The site on this HEPN AbiU2-like domain-containing protein from Acetobacter poses a mixed chemical problem. Its largely helical surface sets leucines and tyrosines beside aspartate, histidine and amide side chains, so a binder must cover greasy patches without stranding polar groups. Our binder is a nanobody, numbered sequentially along its chain rather than by an antibody scheme. All structures and binding effects here are computed, not measured.

Target: MTISEEEGAYANRYLLFVYCLDTLAQDAIEQCRILQYYNVAWELKNDSLIDGYNTLSTGEKYLTSDQKYLIKTLLQNIENIPDEIINATNTRENHLKTMNDPVWTPLRFEARKLLDILAMETQRVHRLLNMDP

Starting nanobody, the first parent sequence: QVQLQESGGGLVQAGGSLRLSCAASGSIFSILFMGWYRQAPGKEREFVAAIYTNGLTYYADSVKGRFTISRDNAKNTVYLQMNSLKPEDTAVYYCAVVKKDNVLKPYWGQGTQVTVSS

Here is the predicted structure of the unmutated complex.
């Protein structure tokens, strides 16, 4: 493996962000199953913002201008989710109610779109994960 | 630590099918994805397919439409259904587990040989 430390750091942040995008694209039931040990809305918002901004900051030379723009747009929309939704009482019953709130619907579409637009970069990053057995 | 047990390899005629299995055990929390890589003699190991714990899948172009990766979350087991096999698919197939904390250090299985004869 001949990738730089800089590209290695990017690859790590990038794949964590892809995981967040896929989780964000799921319906409410699946999101609650994936994040069942956490406060679902809070954790999904927090992880997406952290990994998304880290992907932007490390990905300057790996992402296109369009990809960066769409990522930043999604992160800004996530920042605008009302606090009362994010800070809803942390019970399993409330997790599902919270994730069924209509605010998540456009975010699911944006996440799916990003996964498609990023598909070639994701494939490239998977090829970087090559170690001897 | 993660332990991986692969099975399902073997000899098959071109056009045939095989199903590979890989069960993960040990420290299996924080898995990001499980997947398959392969290495033919004299070549570098190459990516084949990945399935993320939330269901997202990716495939190498050379296997799209012929191979299907799937997962049984209850058993922490990943499967690779390989259809329409070609001699070019002949390789040792390695199961991989990638954790969220360091994607550059996958855990690898011991490999299972797949041989596709003309």
């Amino acid at each position: 493996m001949t990738i730089s430390e800089e590209e290695g750091a990017y690859a790590n942040r990038y794949l964590l962000f892809v995981y967040c995008l896929d989780t964000l694209a799921q319906d409410a039931i699946e999101q609650c199953r994936i994040l069942q040990y956490y406060n679902v809305a809070w954790e999904l918002k927090n992880d997406s913002l952290i990994d998304g901004y880290n992907t932007l900051s490390t990905g300057e030379k790996y992402l296109t201008s369009d990809q960066k723009y769409l990522i930043k747009t999604l992160l800004q929309n996530i920042e605008n989710i009302p606090d009362e939704i994010i800070n809803a009482t942390n019970t399993r019953e409330n997790h599902l109610k919270t994730m069924n709130d209509p605010v998540w619907t456009p975010l699911r579409f944006e996440a799916r779109k990003l996964l498609d637009i990023l598909a070639m970069e994701t494939q490239r990053v998977h090829r970087l994960l090559n170690m001897d057995p | 630590q993660v332990q991986l047990q692969e099975s399902g390899g073997g000899l098959v005629q071109a056009g045939g099918s095989l199903r590979l299995s890989c069960a993960a055990s040990g420290s299996i929390f924080s898995i990001l994805f499980m997947g398959w890589y392969r290495q033919a003699p004299g070549k570098e190991r190459e990516f084949v397919a990945a399935i993320y714990t939330n269901g997202l899948t990716y495939y190498a172009d050379s296997v799209k439409g012929r191979f299907t990766i799937s997962r049984d979350n209850a058993k922490n087991t990943v499967y690779l259904q390989m259809n329409s096999l070609k001699p070019e698919d002949t390789a040792v197939y390695y199961c991989a587990v990638v954790k969220k904390d360091n994607v550059l250090k996958p855990y690898w299985g011991q490999g299972t040989q797949v041989t596709v004869s003309s």

## Design 1: N54R+L56V

In the binder's CDR2, Asn54 hydrogen-bonds to target Asp22, Thr23 and the Tyr19 backbone, while Leu56 rests on Asp22. Mutating both is predicted to be very damaging, and no reliable pose emerges. Arginine may be too long for this spot despite the nearby acid, though valine could share the blame.

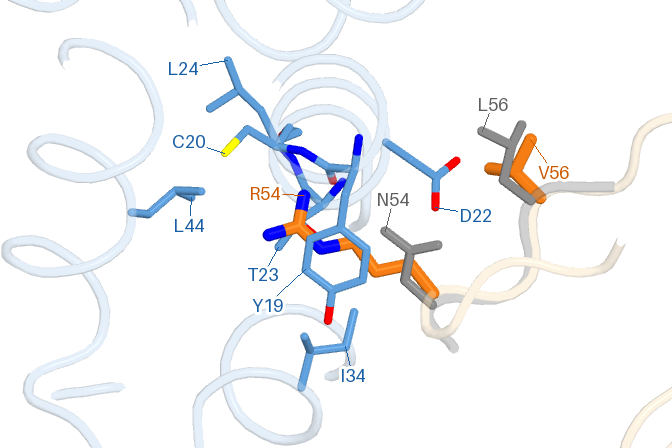
N54R+L56V near target Tyr19, Asp22 and Thr23, with old side chains gray, new ones orange and target residues blue. In every panel, a dashed line is a polar contact in that particular model; some don't hold up in repeat predictions, and the text doesn't count them.

## Design 2: N54A+L56F

The same binder residues change, removing Asn54's polar side chain and enlarging Leu56 beside target Asp22. This design is predicted to bind far better and becomes the parent sequence. Both new residues hydrogen-bond to Asp22 through their backbones; Ala54 also touches target Gln26, and Phe56 reaches Leu115. A small residue at 54 may let the main chain settle against the carboxylate.

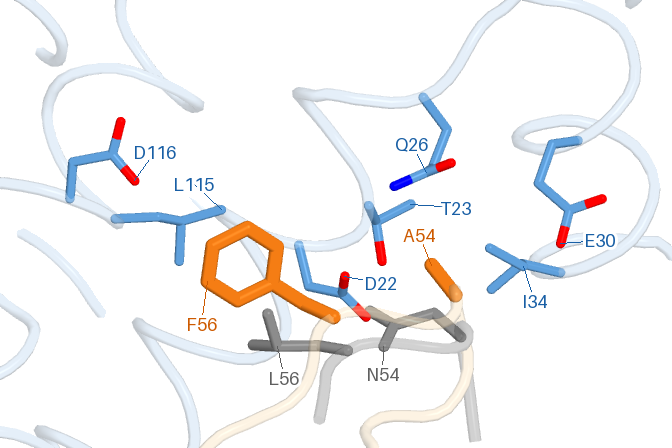
N54A+L56F with target Asp22, Gln26 and Leu115.

## Design 3: Y52L+V103S

Binder Tyr52 lies against target Val18, Asp22 and His126, hydrogen-bonding to the histidine, while Val103 in CDR3 covers target Asn12, Leu15 and Leu16. Predicted affinity is much lower, with no dependable pose. Leucine cannot make the tyrosine's side-chain hydrogen bond and serine offers little nonpolar surface, so either could be responsible.

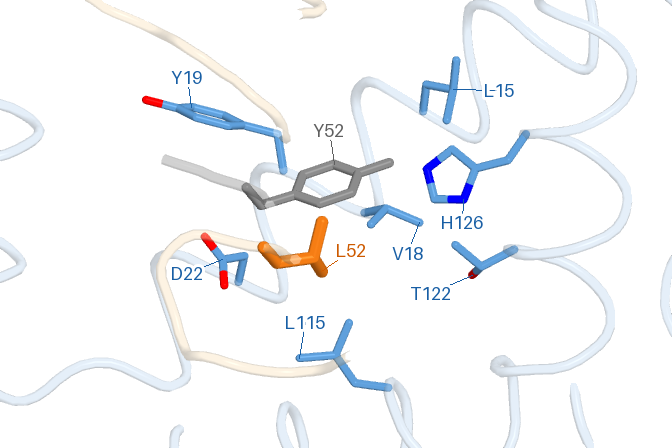
Y52L near target Val18, Asp22 and His126.

## Design 4: F56Y+V98G

The binder's Phe56 contacts target Asp22 and Leu115, and its Val98 only grazes Leu129. The mutations are predicted to diminish binding sharply, leaving the placement uncertain. The added hydroxyl may fit poorly, or glycine may loosen the base of CDR3.

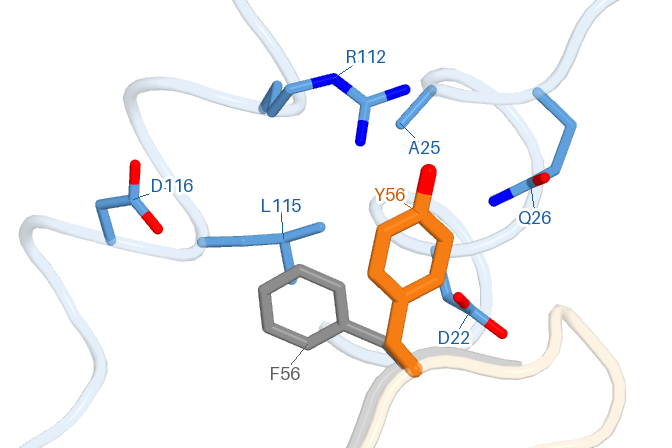
F56Y near target Asp22, Arg112 and Leu115.

## Design 5: S30N+F56L

Ser30 in CDR1 has no persistent target contact, and Phe56, on target Leu115, returns to leucine. Predicted affinity is far higher, and both mutations carry forward. Leu56 keeps the backbone bond to target Asp22 and packs against both Asp22 and Leu115, while Asn30 stays unengaged. Leucine may fit more snugly, but an indirect effect of Asn30 remains possible.

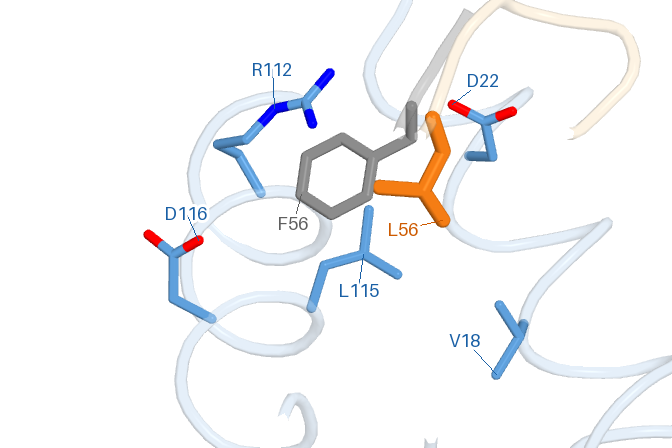
F56L with target Asp22 and Leu115.

## Design 6: F33L+Y58V+D101E

Binder Phe33 touches target His126 and Leu129, Tyr58 spans target Ala119, Thr122 and His126, and binder Asp101 has no steady partner. The trio is predicted to boost binding and joins the parent sequence. Leu33 retains only His126, Val58 meets Thr122, Gln123 and His126, and Glu101 remains free. Binder Gly55 gains a backbone bond to target Asp22, so perhaps smaller side chains allow closer seating.

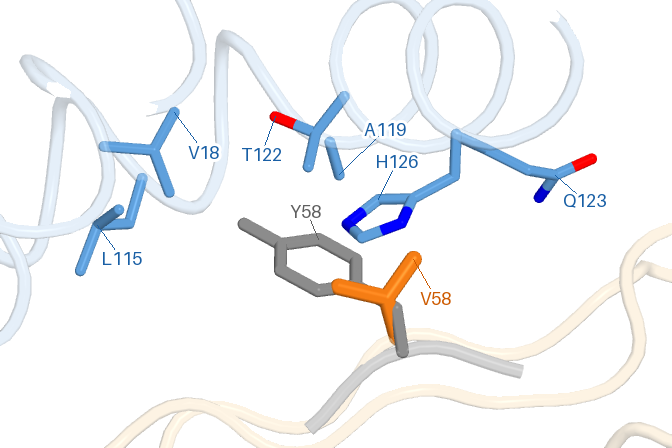
Y58V with target Thr122, Gln123 and His126.

## Design 7: Y52L+V103L+L104F

Binder Tyr52 now contacts target Val18, Tyr19 and His126. In CDR3, Val103 sits on target Asn12, Leu15 and Leu16, and Leu104 on Gly8 and Asn12. The design is predicted to bind much worse and finds no convincing pose. Losing Tyr52 is again a suspect, although the enlarged CDR3 residues could also crowd the helix.

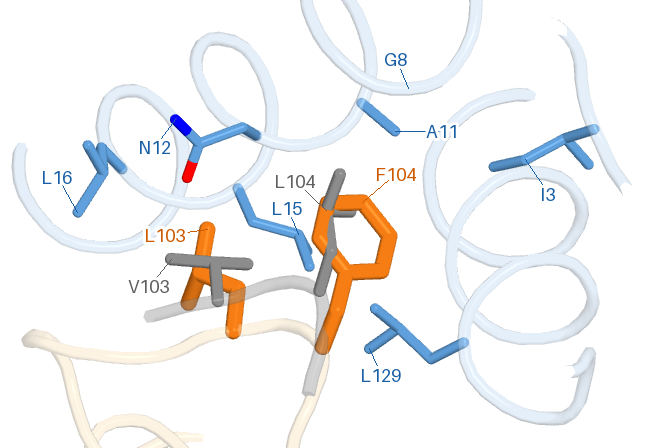
V103L+L104F near target Gly8, Asn12, Leu15 and Leu16.

## Design 8: L33F+K105Y

The binder's Leu33 touches target His126, and its Lys105 touches Pro133. These mutations are predicted to be tolerated, with no clear gain, so the parent sequence stays. Phe33 recovers target Leu129 and Tyr105 meets Met131 instead of Pro133. Both positions seem permissive, unless opposing effects cancel.

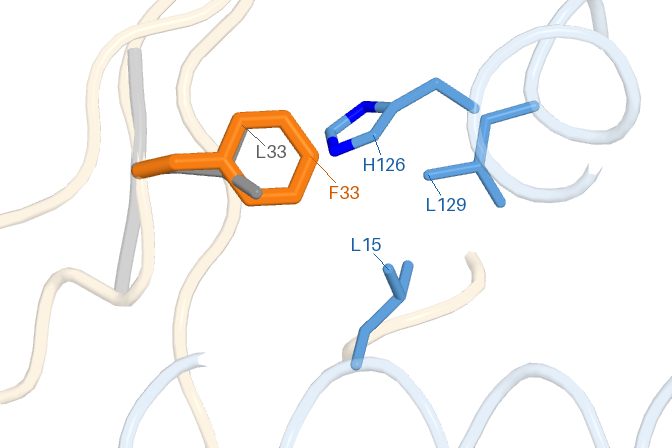
L33F with target His126 and Leu129.

## Design 9: F29L+L56H

Binder Phe29 leans on target Tyr37, and Leu56 on target Asp22 and Leu115. Predicted affinity is essentially unchanged, and neither mutation is kept. Leu29 loses its contact, suggesting that it matters little. His56 preserves leucine's packing and backbone bond, so position 56 apparently need not be strictly hydrophobic.

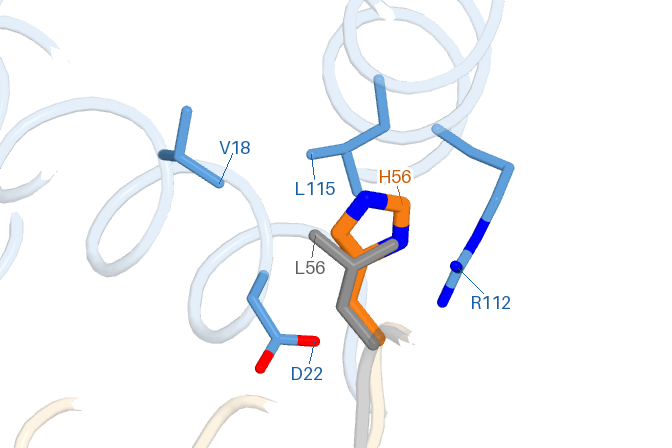
L56H with target Asp22 and Leu115.

## Design 10: L32G+A50E

Leu32 in CDR1 covers target Leu15, Leu16 and Tyr19, while binder Ala50 just brushes His126. This pair is predicted to be severely damaging, and no trustworthy complex forms in the model. Glycine would uncover a hydrophobic patch, and glutamate may force a charge into a tight space.

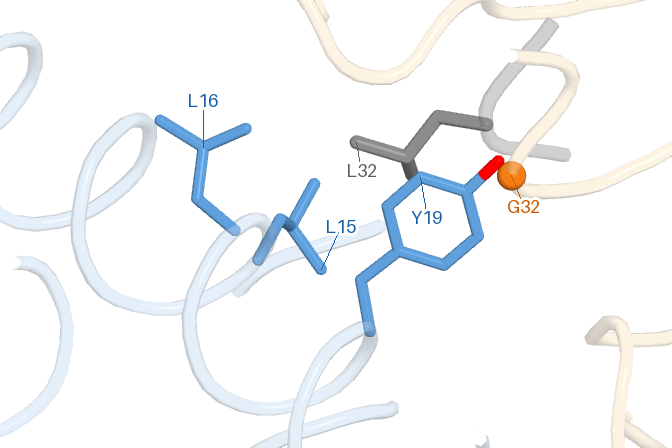
L32G near target Leu15, Leu16 and Tyr19.

## Design 11: L32Y+G55I

Binder Leu32, on the same patch, becomes aromatic, and Gly55, whose backbone bonds to target Asp22, gains a branched side chain. Predicted affinity falls steeply. Tyr32 holds only target Tyr19, and Ile55 trades the backbone bond for contact with Gln26. Binder Thr53 and Lys100 both leave Tyr19, and a new salt bridge from Lys100 to target Asp47 evidently cannot compensate. Added bulk probably displaces the loops.

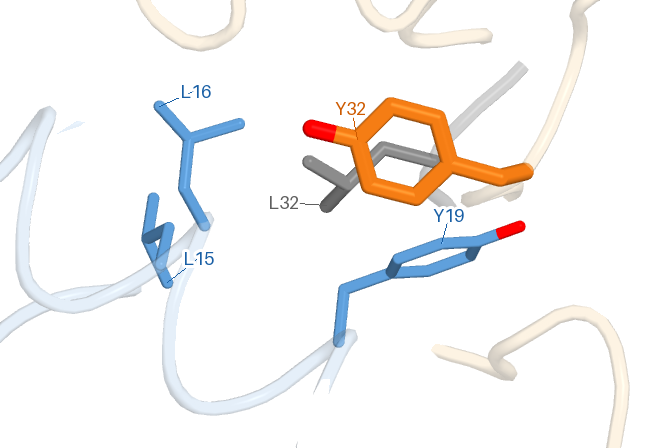
L32Y with target Leu15, Leu16 and Tyr19.

## Design 12: I31W+L32W

The binder's Ile31 skims target Tyr19, next to Leu32 on Leu15, Leu16 and Tyr19. With two tryptophans, the nanobody is predicted to bind far worse. Trp31 finds no stable partner. Trp32 keeps leucine's contacts, but binder Thr53 and Lys100 again lose Tyr19, as though a large ring pushes its neighbors away.

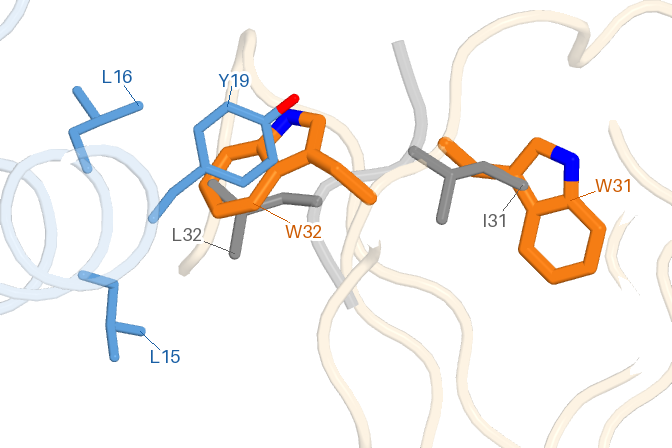
I31W+L32W with target Leu15, Leu16 and Tyr19.

## Design 13: A54E+P106T

Binder Ala54 nestles against target Asp22 and Gln26, bonding to both through its backbone, and Pro106 lightly touches Leu129. The mutations are predicted to diminish binding greatly. The nanobody adopts a different pose, with Glu54 unengaged and Thr106 against target Asp101 and Pro102. Repulsion from Asp22 is plausible, though losing proline may also reshape CDR3.

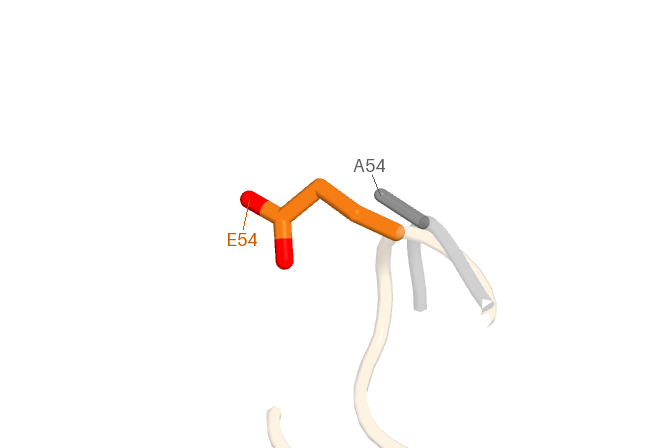
A54E in the binder's CDR2.

## Design 14: A50G+Y52I+Y59I

In CDR2, Ala50 is at the edge of target His126, Tyr52 hydrogen-bonds to it while packing on Val18 and Tyr19, and Tyr59's backbone bonds to target Gln123. Predicted affinity is far lower, and the pose is unresolved. Every design lacking Tyr52 has fared this way, which implicates it without isolating it.

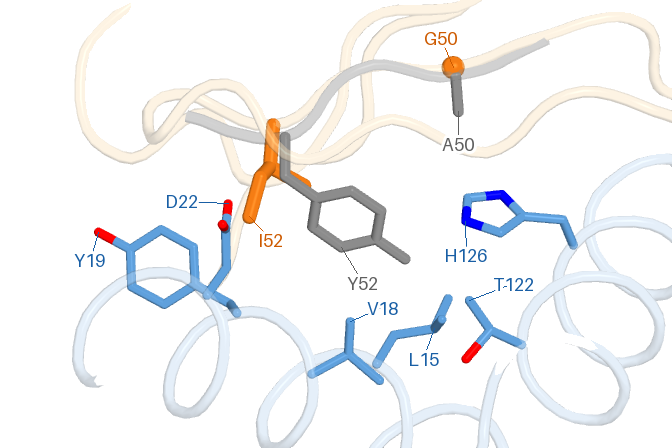
A50G+Y52I near target Val18, Tyr19 and His126.

## Design 15: V58T+V103S

Binder Val58 contacts target Thr122, Gln123 and His126, and Val103 contacts Asn12, Leu15 and Leu16. Giving both positions a hydroxyl is predicted to diminish binding, so the parent sequence stands. Thr58 keeps only His126, and Ser103 scarcely reaches Asn12. Lost nonpolar packing is the likely cost.

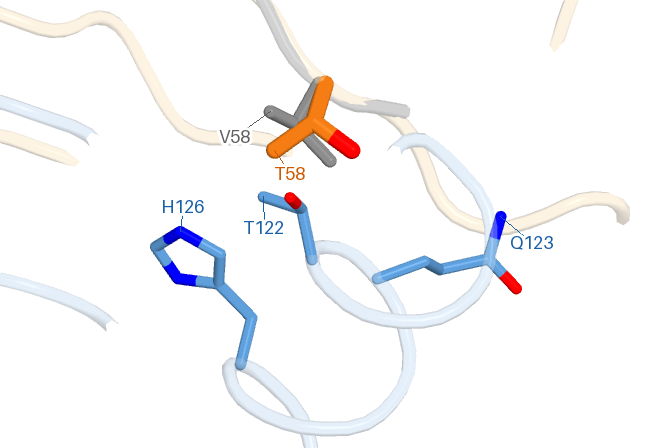
V58T with target Thr122, Gln123 and His126.

## What the target wants

Design 6 is the best overall, carrying S30N+F33L+N54A+Y58V+D101E. It has a confidently modelled interface and is predicted to bind far better than the starting nanobody.

Final sequence: QVQLQESGGGLVQAGGSLRLSCAASGSIFNILLMGWYRQAPGKEREFVAAIYTAGLTVYADSVKGRFTISRDNAKNTVYLQMNSLKPEDTAVYYCAVVKKENVLKPYWGQGTQVTVSS

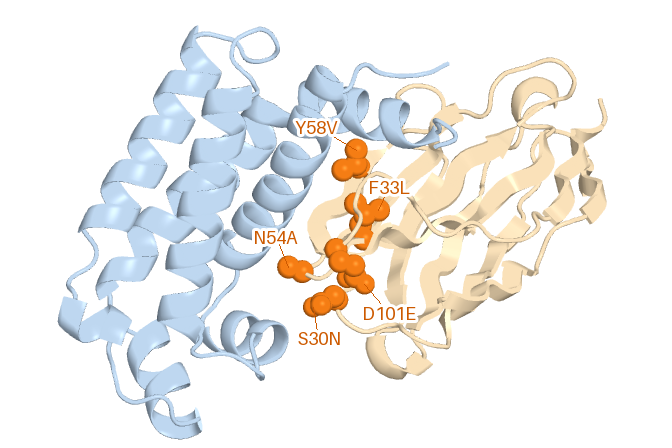
The final complex, with the target pale blue, the binder pale orange and side chains that differ from the start as orange spheres.

Because mutations always came in groups, preferences at single positions are inferences. The predictions favor a compact CDR2 turn, Ala54 and Gly55 followed by leucine or histidine, that presents its backbone to target Asp22. They favor binder Tyr52 between target Val18, Tyr19 and His126, and moderate aliphatic side chains elsewhere: Leu32 and Val103 over target Leu15 and Leu16, and Val58 against Thr122, Gln123 and His126. The binder's unmutated framework residues Tyr37, Arg45, Phe47 and Asp61 also engage the target between Gln123 and Asn130.

Binder positions 29, 33 and 105 appear more forgiving. The predictions argue against long charged residues at 54, bulk at 55, glycine or large aromatics at 32, aliphatic replacements for Tyr52, and small polar side chains at 58 and 103.